# Minibinder design against a Microvirga TonB C-terminal domain-containing protein

Target: MFVLMGAIPAQALSKSEKTALVGILVAQIARCYSPAPGQTEAAIIKLHLERNGSVADLQVLEPQPNSETNQAVIQAAERAIRRCAHFEIPAKFGASYDLWKRVTIQLGR

Starting binder: MSEEEKRELLRELDRYLEERQGKNPKALVAVRFIKAVLEKSGDAEDALESVIIYLEYLEKSPDEEVRELAREFKAKAEAALERIREEEAQ

Predicted complex (target, then binder):
Amino acid sequence: MFVLMGAIPAQALSKSEKTALVGILVAQIARCYSPAPGQTEAAIIKLHLERNGSVADLQVLEPQPNSETNQAVIQAAERAIRRCAHFEIPAKFGASYDLWKRVTIQLGR
Amino acid sequence: MSEEEKRELLRELDRYLEERQGKNPKALVAVRFIKAVLEKSGDAEDALESVIIYLEYLEKSPDEEVRELAREFKAKAEAALERIREEEAQ
Repeated sequence: MFVLMGAIPAQALSKSEKTALVGILVAQIARCYSPAPGQTEAAIIKLHLERNGSVADLQVLEPQPNSETNQAVIQAAERAIRRCAHFEIPAKFGASYDLWKRVTIQLGR
Repeated sequence: MSEEEKRELLRELDRYLEERQGKNPKALVAVRFIKAVLEKSGDAEDALESVIIYLEYLEKSPDEEVRELAREFKAKAEAALERIREEEAQ
């Protein structure tokens, strides 16, 4: 107790809230995302978000860029994030920024 | 019991997808996300709570079709959740 007087407790998100937040982010990207022609695999991407919802960094985790098909999937994901580089985060999640500042999402499937 | 409530909602989501394939991609993304949450979850109550929170966000969408599906499926998810909680209270 005494040791915590100088610390701000991290806000927790329930499992349901975390799941919903991922869906909310995907919903905002949907307007900017065009799957690669013939795409059958999802792109898995990691985003670093600023507190205001802007994208500070993007890393494509899957697929690996080891084929022309995979490179097209990666390029489609990167293009979507360039087009939609800002997310509107609902106010209820603002206090839990440490939990969504780095988020992984699936695009395409 | 609780799985039947979830399966009934999944059937309605499947019907929506079949009737509107190739149409509004924002609406289809929403329905596919809800379906994935319900299919992957081992806990119907958690899944329905996730879906309700998600659909509350979508009720404010600028897209009229997305708002309409959000109102419809939120009402169904809330009803399903209420039935599950009533069964658990017995």

All structures and effects reported here came from computational prediction, and none was measured.

## 1. D46P+E49D+I53L+Y54R

All four edits fell on binder helix 3. The backbone of D46 and the side chain of E49 hydrogen-bonded to target S16, I53 lay against target S16, E17 and A20, and Y54 covered target A20, G23 and I24.

The combination appeared highly detrimental to predicted binding, and the mutant could not be placed reliably on the target. Proline has no backbone NH to donate, and arginine puts a charge on a nonpolar patch. Either could have hurt, but the edits were not separated.

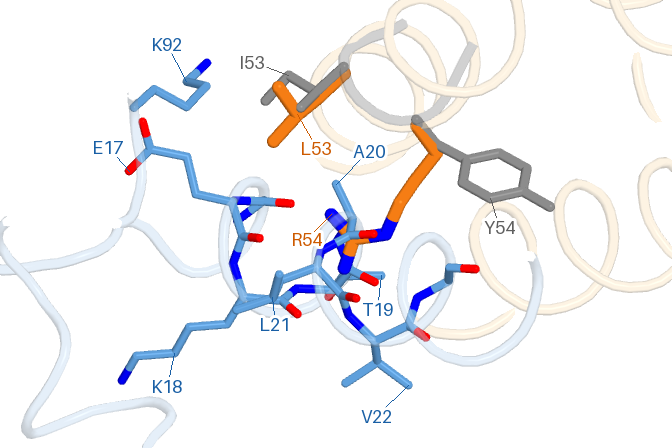
Y54R and I53L laid onto the earlier pose near target S16, E17, A20 and G23, with old side chains gray, new ones orange and target residues blue. Each close-up shows one of several predicted models, with close polar atoms joined by dashes; the text goes by what most predictions agree on, which may be fewer bonds.

## 2. D46E

Binder D46 met the target only through its backbone hydrogen bond to S16. After D46E, the binder was predicted to hold the target more tightly than the starting design did, and this mutant became the incumbent.

E46 kept the bond and also rested against target K15. The extra methylene probably let the acidic side chain reach the positively charged lysine.

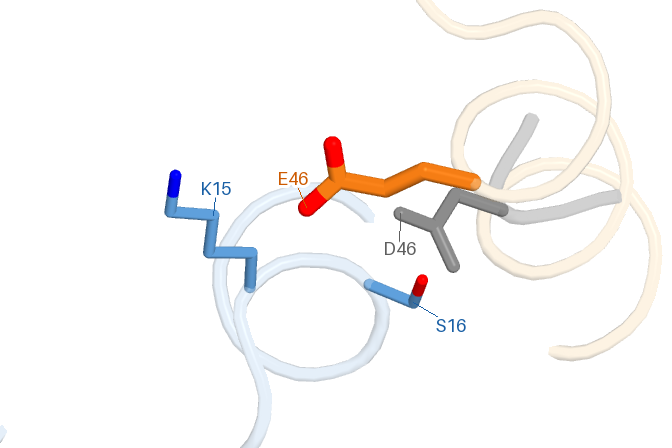
D46E beside target K15 and S16.

## 3. S50M

Binder S50, on helix 3, sat against target S16 and T19. The model indicated that S50M greatly weakened the interface.

No dependable bound arrangement emerged. Serine probably fitted where the two helices came close together, leaving too little room for methionine, which also lacks a hydroxyl for hydrogen bonding.

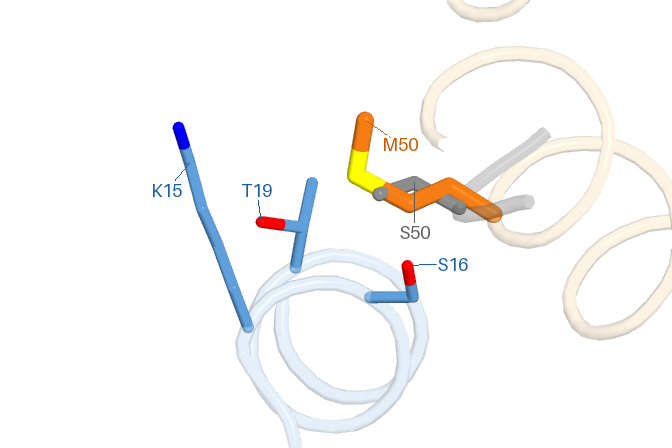
S50M with target K15, S16 and T19.

## 4. E46M

Binder E46 leaned on target K15 and bonded to target S16 through its backbone. Grafting E46M onto the incumbent loosened its predicted grip.

M46 kept both interactions and added side-chain contact with target S16, while binder Y57 settled against target Q28. The added contact did not pay off, which suggested that position 46 benefited from a negative charge near the lysine as well as from length.

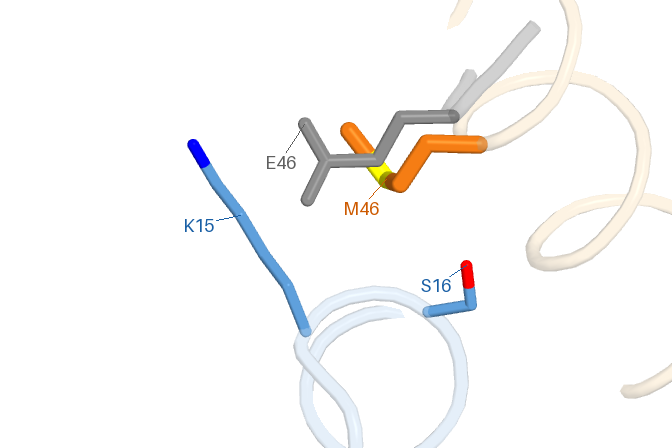
E46M next to target K15 and S16.

## 5. K26Q

Binder K26, on helix 2, had no persistent target contact in the incumbent, although it had been close to target R31 in the starting model. K26Q appeared beneficial to predicted binding and joined D46E in the new incumbent.

Q26 lay against target R31, and binder Y57 gained packing with target Q28. Removing a positive charge probably relieved repulsion and let a neutral, polar side chain approach the arginine.

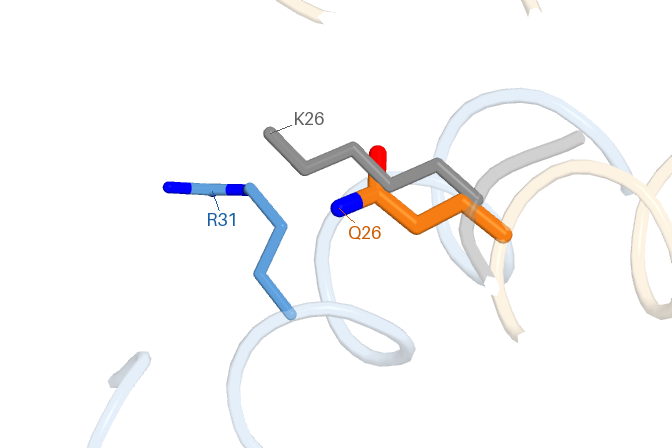
K26Q with target R31.

## 6. E8K

Binder E8 sat on helix 1 and made no lasting contact with the target. After E8K, the modelled hold was about as tight as the incumbent's, and the edit was not kept.

K8 also stayed clear of the target, probably too far away for the charge reversal to matter.

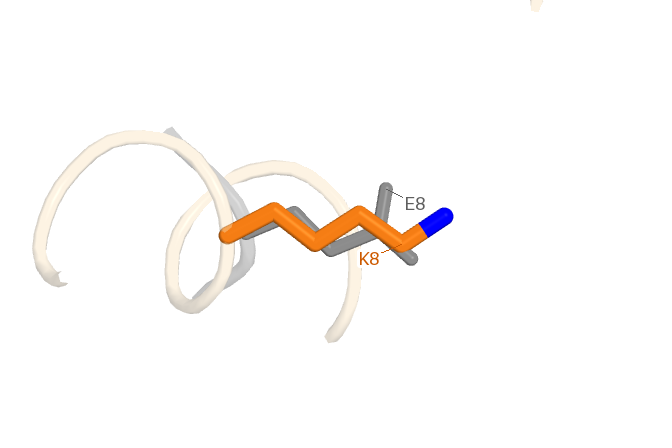
E8K, with no target residue near enough to be drawn.

## 7. R32K+F33I+E46Y+E49D

On binder helix 2, R32 grazed target R109 and F33 covered target T19 and G23. On helix 3, E46 contacted target K15, and both E46 and E49 hydrogen-bonded to target S16. According to the model, these edits together severely weakened the interface.

K32 lost touch with the target, and I33 shifted to target G23, V26 and A27. Y46 lay across target K15, S16 and T19, keeping the backbone bond and adding a hydrogen bond to T19, while D49 only brushed target S16. Binder S50 lost its bond to the target S16 backbone, and binder V29 and V37 lost their contacts with target A30 and T19, respectively. Disrupted bonding around target S16 may have outweighed the new contacts, but no single edit could be blamed.

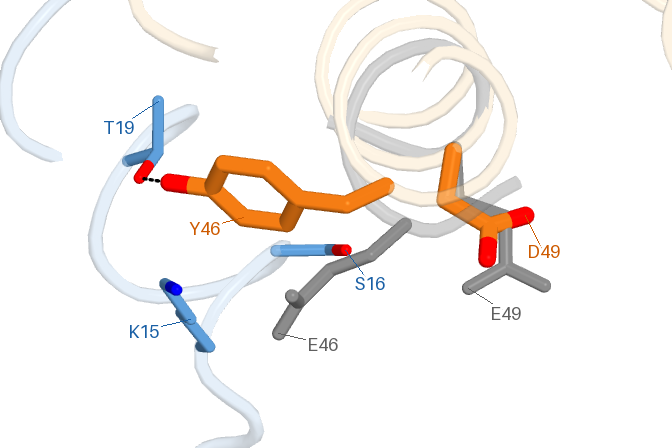
E46Y and E49D near target K15, S16 and T19.

## 8. L9I+L17V+A27L+Y54F

Binder L9 and L17, on helix 1, and binder A27, on helix 2, had no regular target contacts. Binder Y54 covered target A20, G23 and I24. Adding the four edits to the incumbent improved its predicted grip, and all were carried forward.

The first three positions stayed out of contact. F54 lay over target G23, I24 and A27, while binder V29 gained target V26 and binder V37 lost target T19. A ring without a hydroxyl may have suited this nonpolar surface better. However, Y54F was not tested alone, and the other edits could have adjusted the binder's own packing.

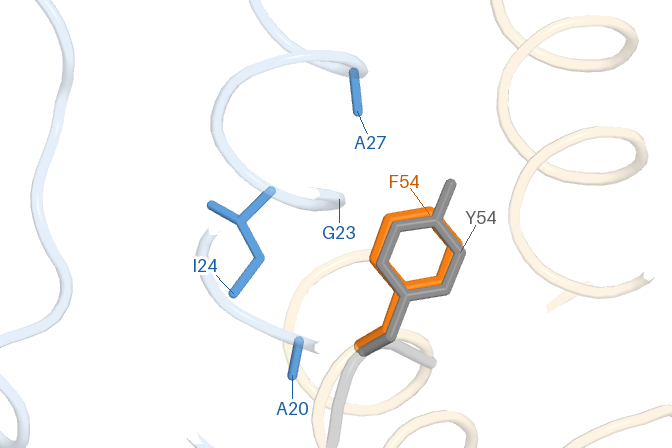
Y54F over target A20, G23, I24 and A27.

## 9. E46V+S50W+F54V+Y57K

These edits ran along binder helix 3. E46 met target K15 and S16, and S50 touched target S16 and T19, hydrogen-bonding to the S16 backbone. F54 covered target G23, I24 and A27, and Y57 lay against target I24 and Q28, hydrogen-bonding to the latter.

The set appeared very detrimental to predicted binding, leaving no trustworthy model of the complex. Tryptophan probably crowded position 50, as methionine seemed to, but the simultaneous loss of an acid and two aromatic rings could also have been responsible.

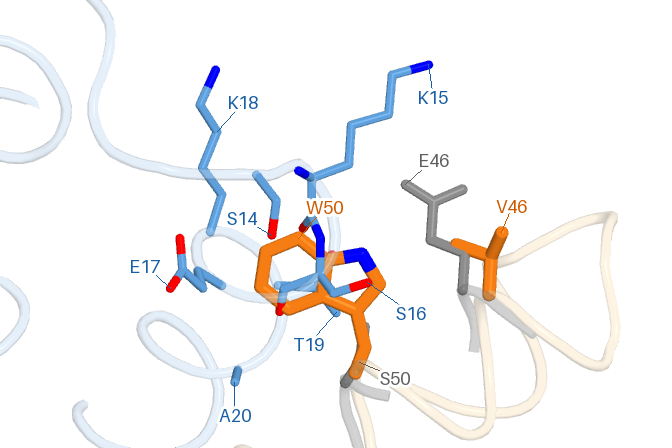
S50W and E46V laid onto the earlier pose near target K15, S16 and T19.

## 10. E49Q

Binder E49 hydrogen-bonded to target S16. With E49Q, the binder was expected to hold on about as tightly as the incumbent, which stayed in place.

Q49 rested against target S16 without the bond. Neither that bond nor the charge seemed essential when a side chain of similar size maintained contact.

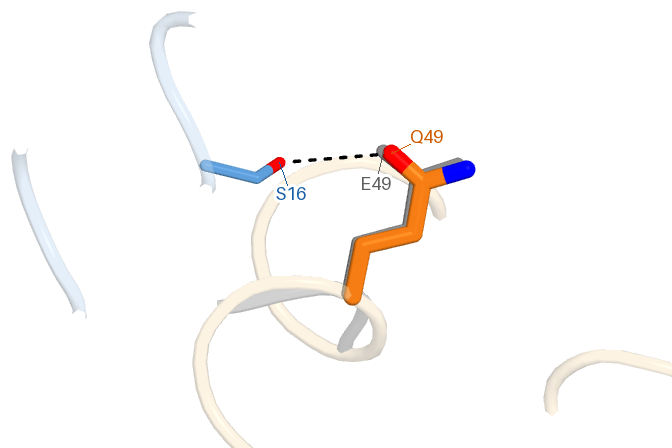
E49Q beside target S16.

## 11. L10A

Binder L10, on helix 1, did not consistently touch the target. The model suggested that L10A left the interface intact, and the incumbent was retained.

A10 made no steady contact either. Trimming this side chain apparently did not disturb the binding face.

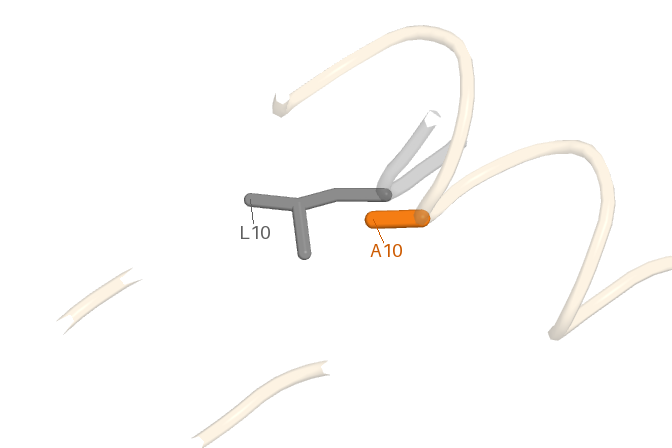
L10A, with no target residue within drawing range.

## 12. E82R

Binder E82 lay on helix 4, outside the interface. Introducing E82R left the predicted grip essentially unchanged, and the edit was dropped.

R82 did not engage the target. As at position 8, a charge reversal away from the binding face seemed to matter little.

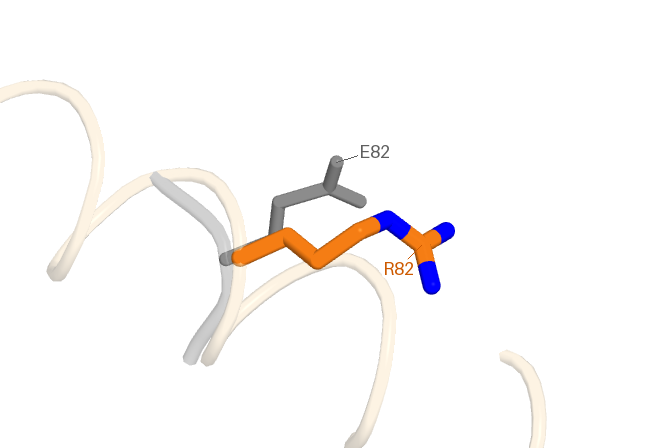
E82R, with no target residue close enough to show.

## 13. R32Q

Binder R32 sat near another positive charge, R109 in a target loop. R32Q appeared inconsequential for predicted binding and was not adopted.

Q32 made only glancing contact with target R109. Unlike K26Q, this removal of a like charge brought no gain, perhaps because the arginines could avoid each other at the edge of the interface.

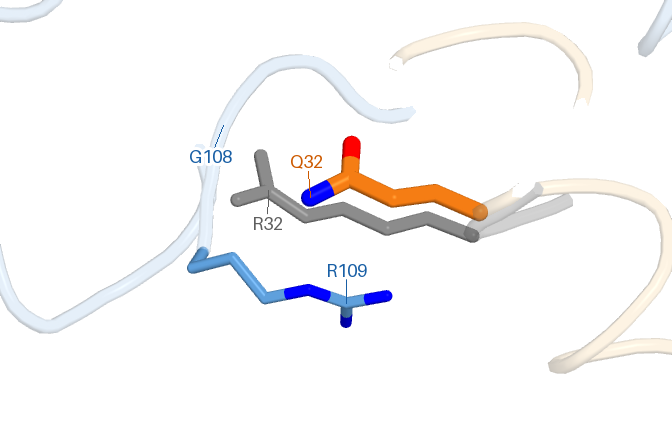
R32Q near target G108 and R109.

## 14. F54H

Binder F54 lay over target G23, I24 and A27. After F54H, the computed hold on the target was far looser than the incumbent's.

H54 contacted target A20, G23 and I24 and hydrogen-bonded to the G23 backbone. Binder F33 gained target V22 and binder V37 regained target T19, while binder I53 lost target S16. The new bond probably could not compensate for putting a smaller, more polar ring on a hydrophobic patch that had accommodated both tyrosine and phenylalanine.

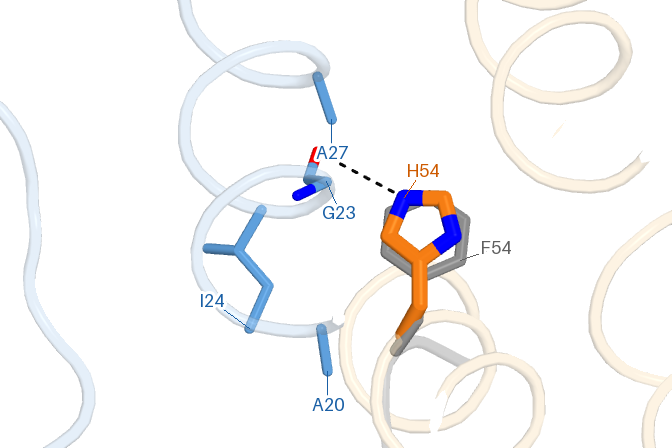
F54H against target A20, G23, I24 and A27.

## 15. F33S

Binder F33 reached from helix 2 to target T19 and G23. The model predicted that F33S weakened the interface.

S33 scarcely reached target G23. Binder V37 picked up target T19 and A20, and binder K40 met target K15, but binder E46, E49 and S50 all lost their hydrogen bonds to target S16. The ring probably filled the space above the glycine and helped keep helix 3 in its bonding position.

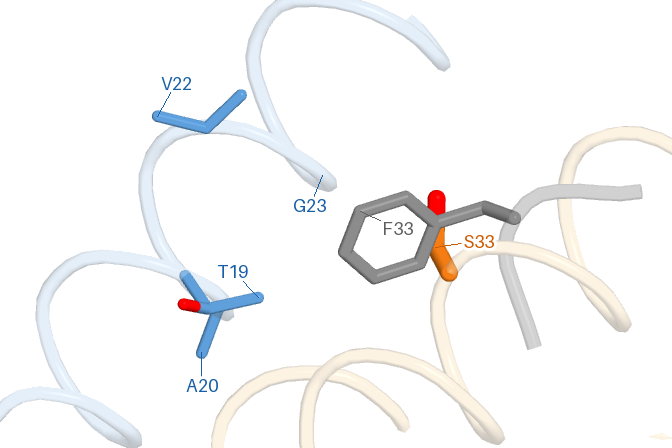
F33S with target T19, A20, V22 and G23.

## 16. Q26W

In the incumbent, binder Q26 only skimmed target A27, A30 and R31. Grafting on Q26W loosened the predicted grip, so the edit was discarded.

W26 pressed against target A30 and R31, but binder V29 lost its contact with target V26. The bulky ring may have gained contact at the rim by displacing the neighbouring part of helix 2.

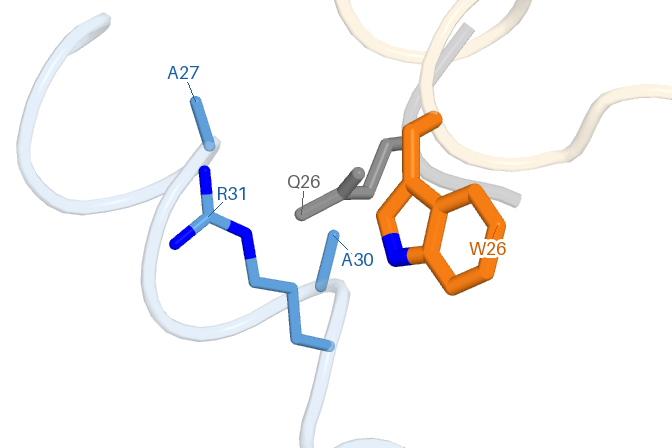
Q26W near target A27, A30 and R31.

## Final design

The best design was mutant 8, carrying L9I+L17V+K26Q+A27L+D46E+Y54F. Its predicted binding was far better than that of the starting design, and its interface was modelled with confidence.

Final binder: MSEEEKREILRELDRYVEERQGKNPQLLVAVRFIKAVLEKSGDAEEALESVIIFLEYLEKSPDEEVRELAREFKAKAEAALERIREEEAQ

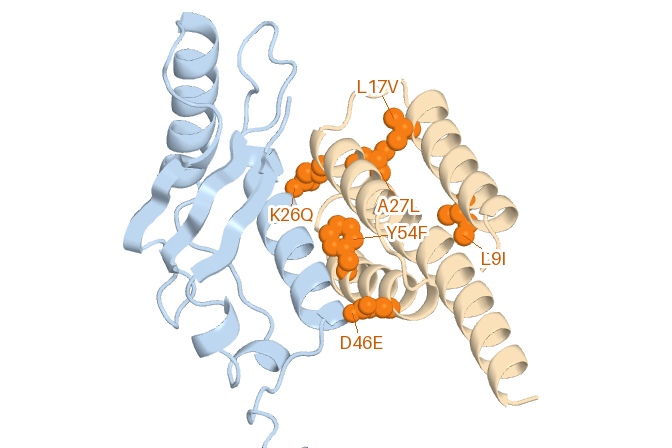
The final complex, with the target pale blue, the binder pale orange and side chains that differ from the start as orange spheres.

## What the predictions favored

Binder helices 2 and 3 carried the interface, mainly along the target helix spanning K15 to R31. At the K15 end, the predictions favored glutamate at binder position 46 over aspartate or methionine, and a small serine at 50 that could bond to the target S16 backbone. Position 49 accepted glutamate or glutamine.

Around target G23, they favored large hydrophobic rings, with phenylalanine at binder 33 and 54, although its advantage over tyrosine at 54 was not isolated. Binder V29 against target V26 and A30, I53 against target A20, and Y57 against target I24 and Q28 completed the face, but none was varied alone. Near target R31, neutral glutamine at binder 26 did better than lysine or tryptophan.

The predictions argued against bulk at binder 50 or 26, serine at 33, histidine at 54, and replacing several contact residues of helix 3 at once. Single edits at binder 8, 10, 32 and 82 made little difference.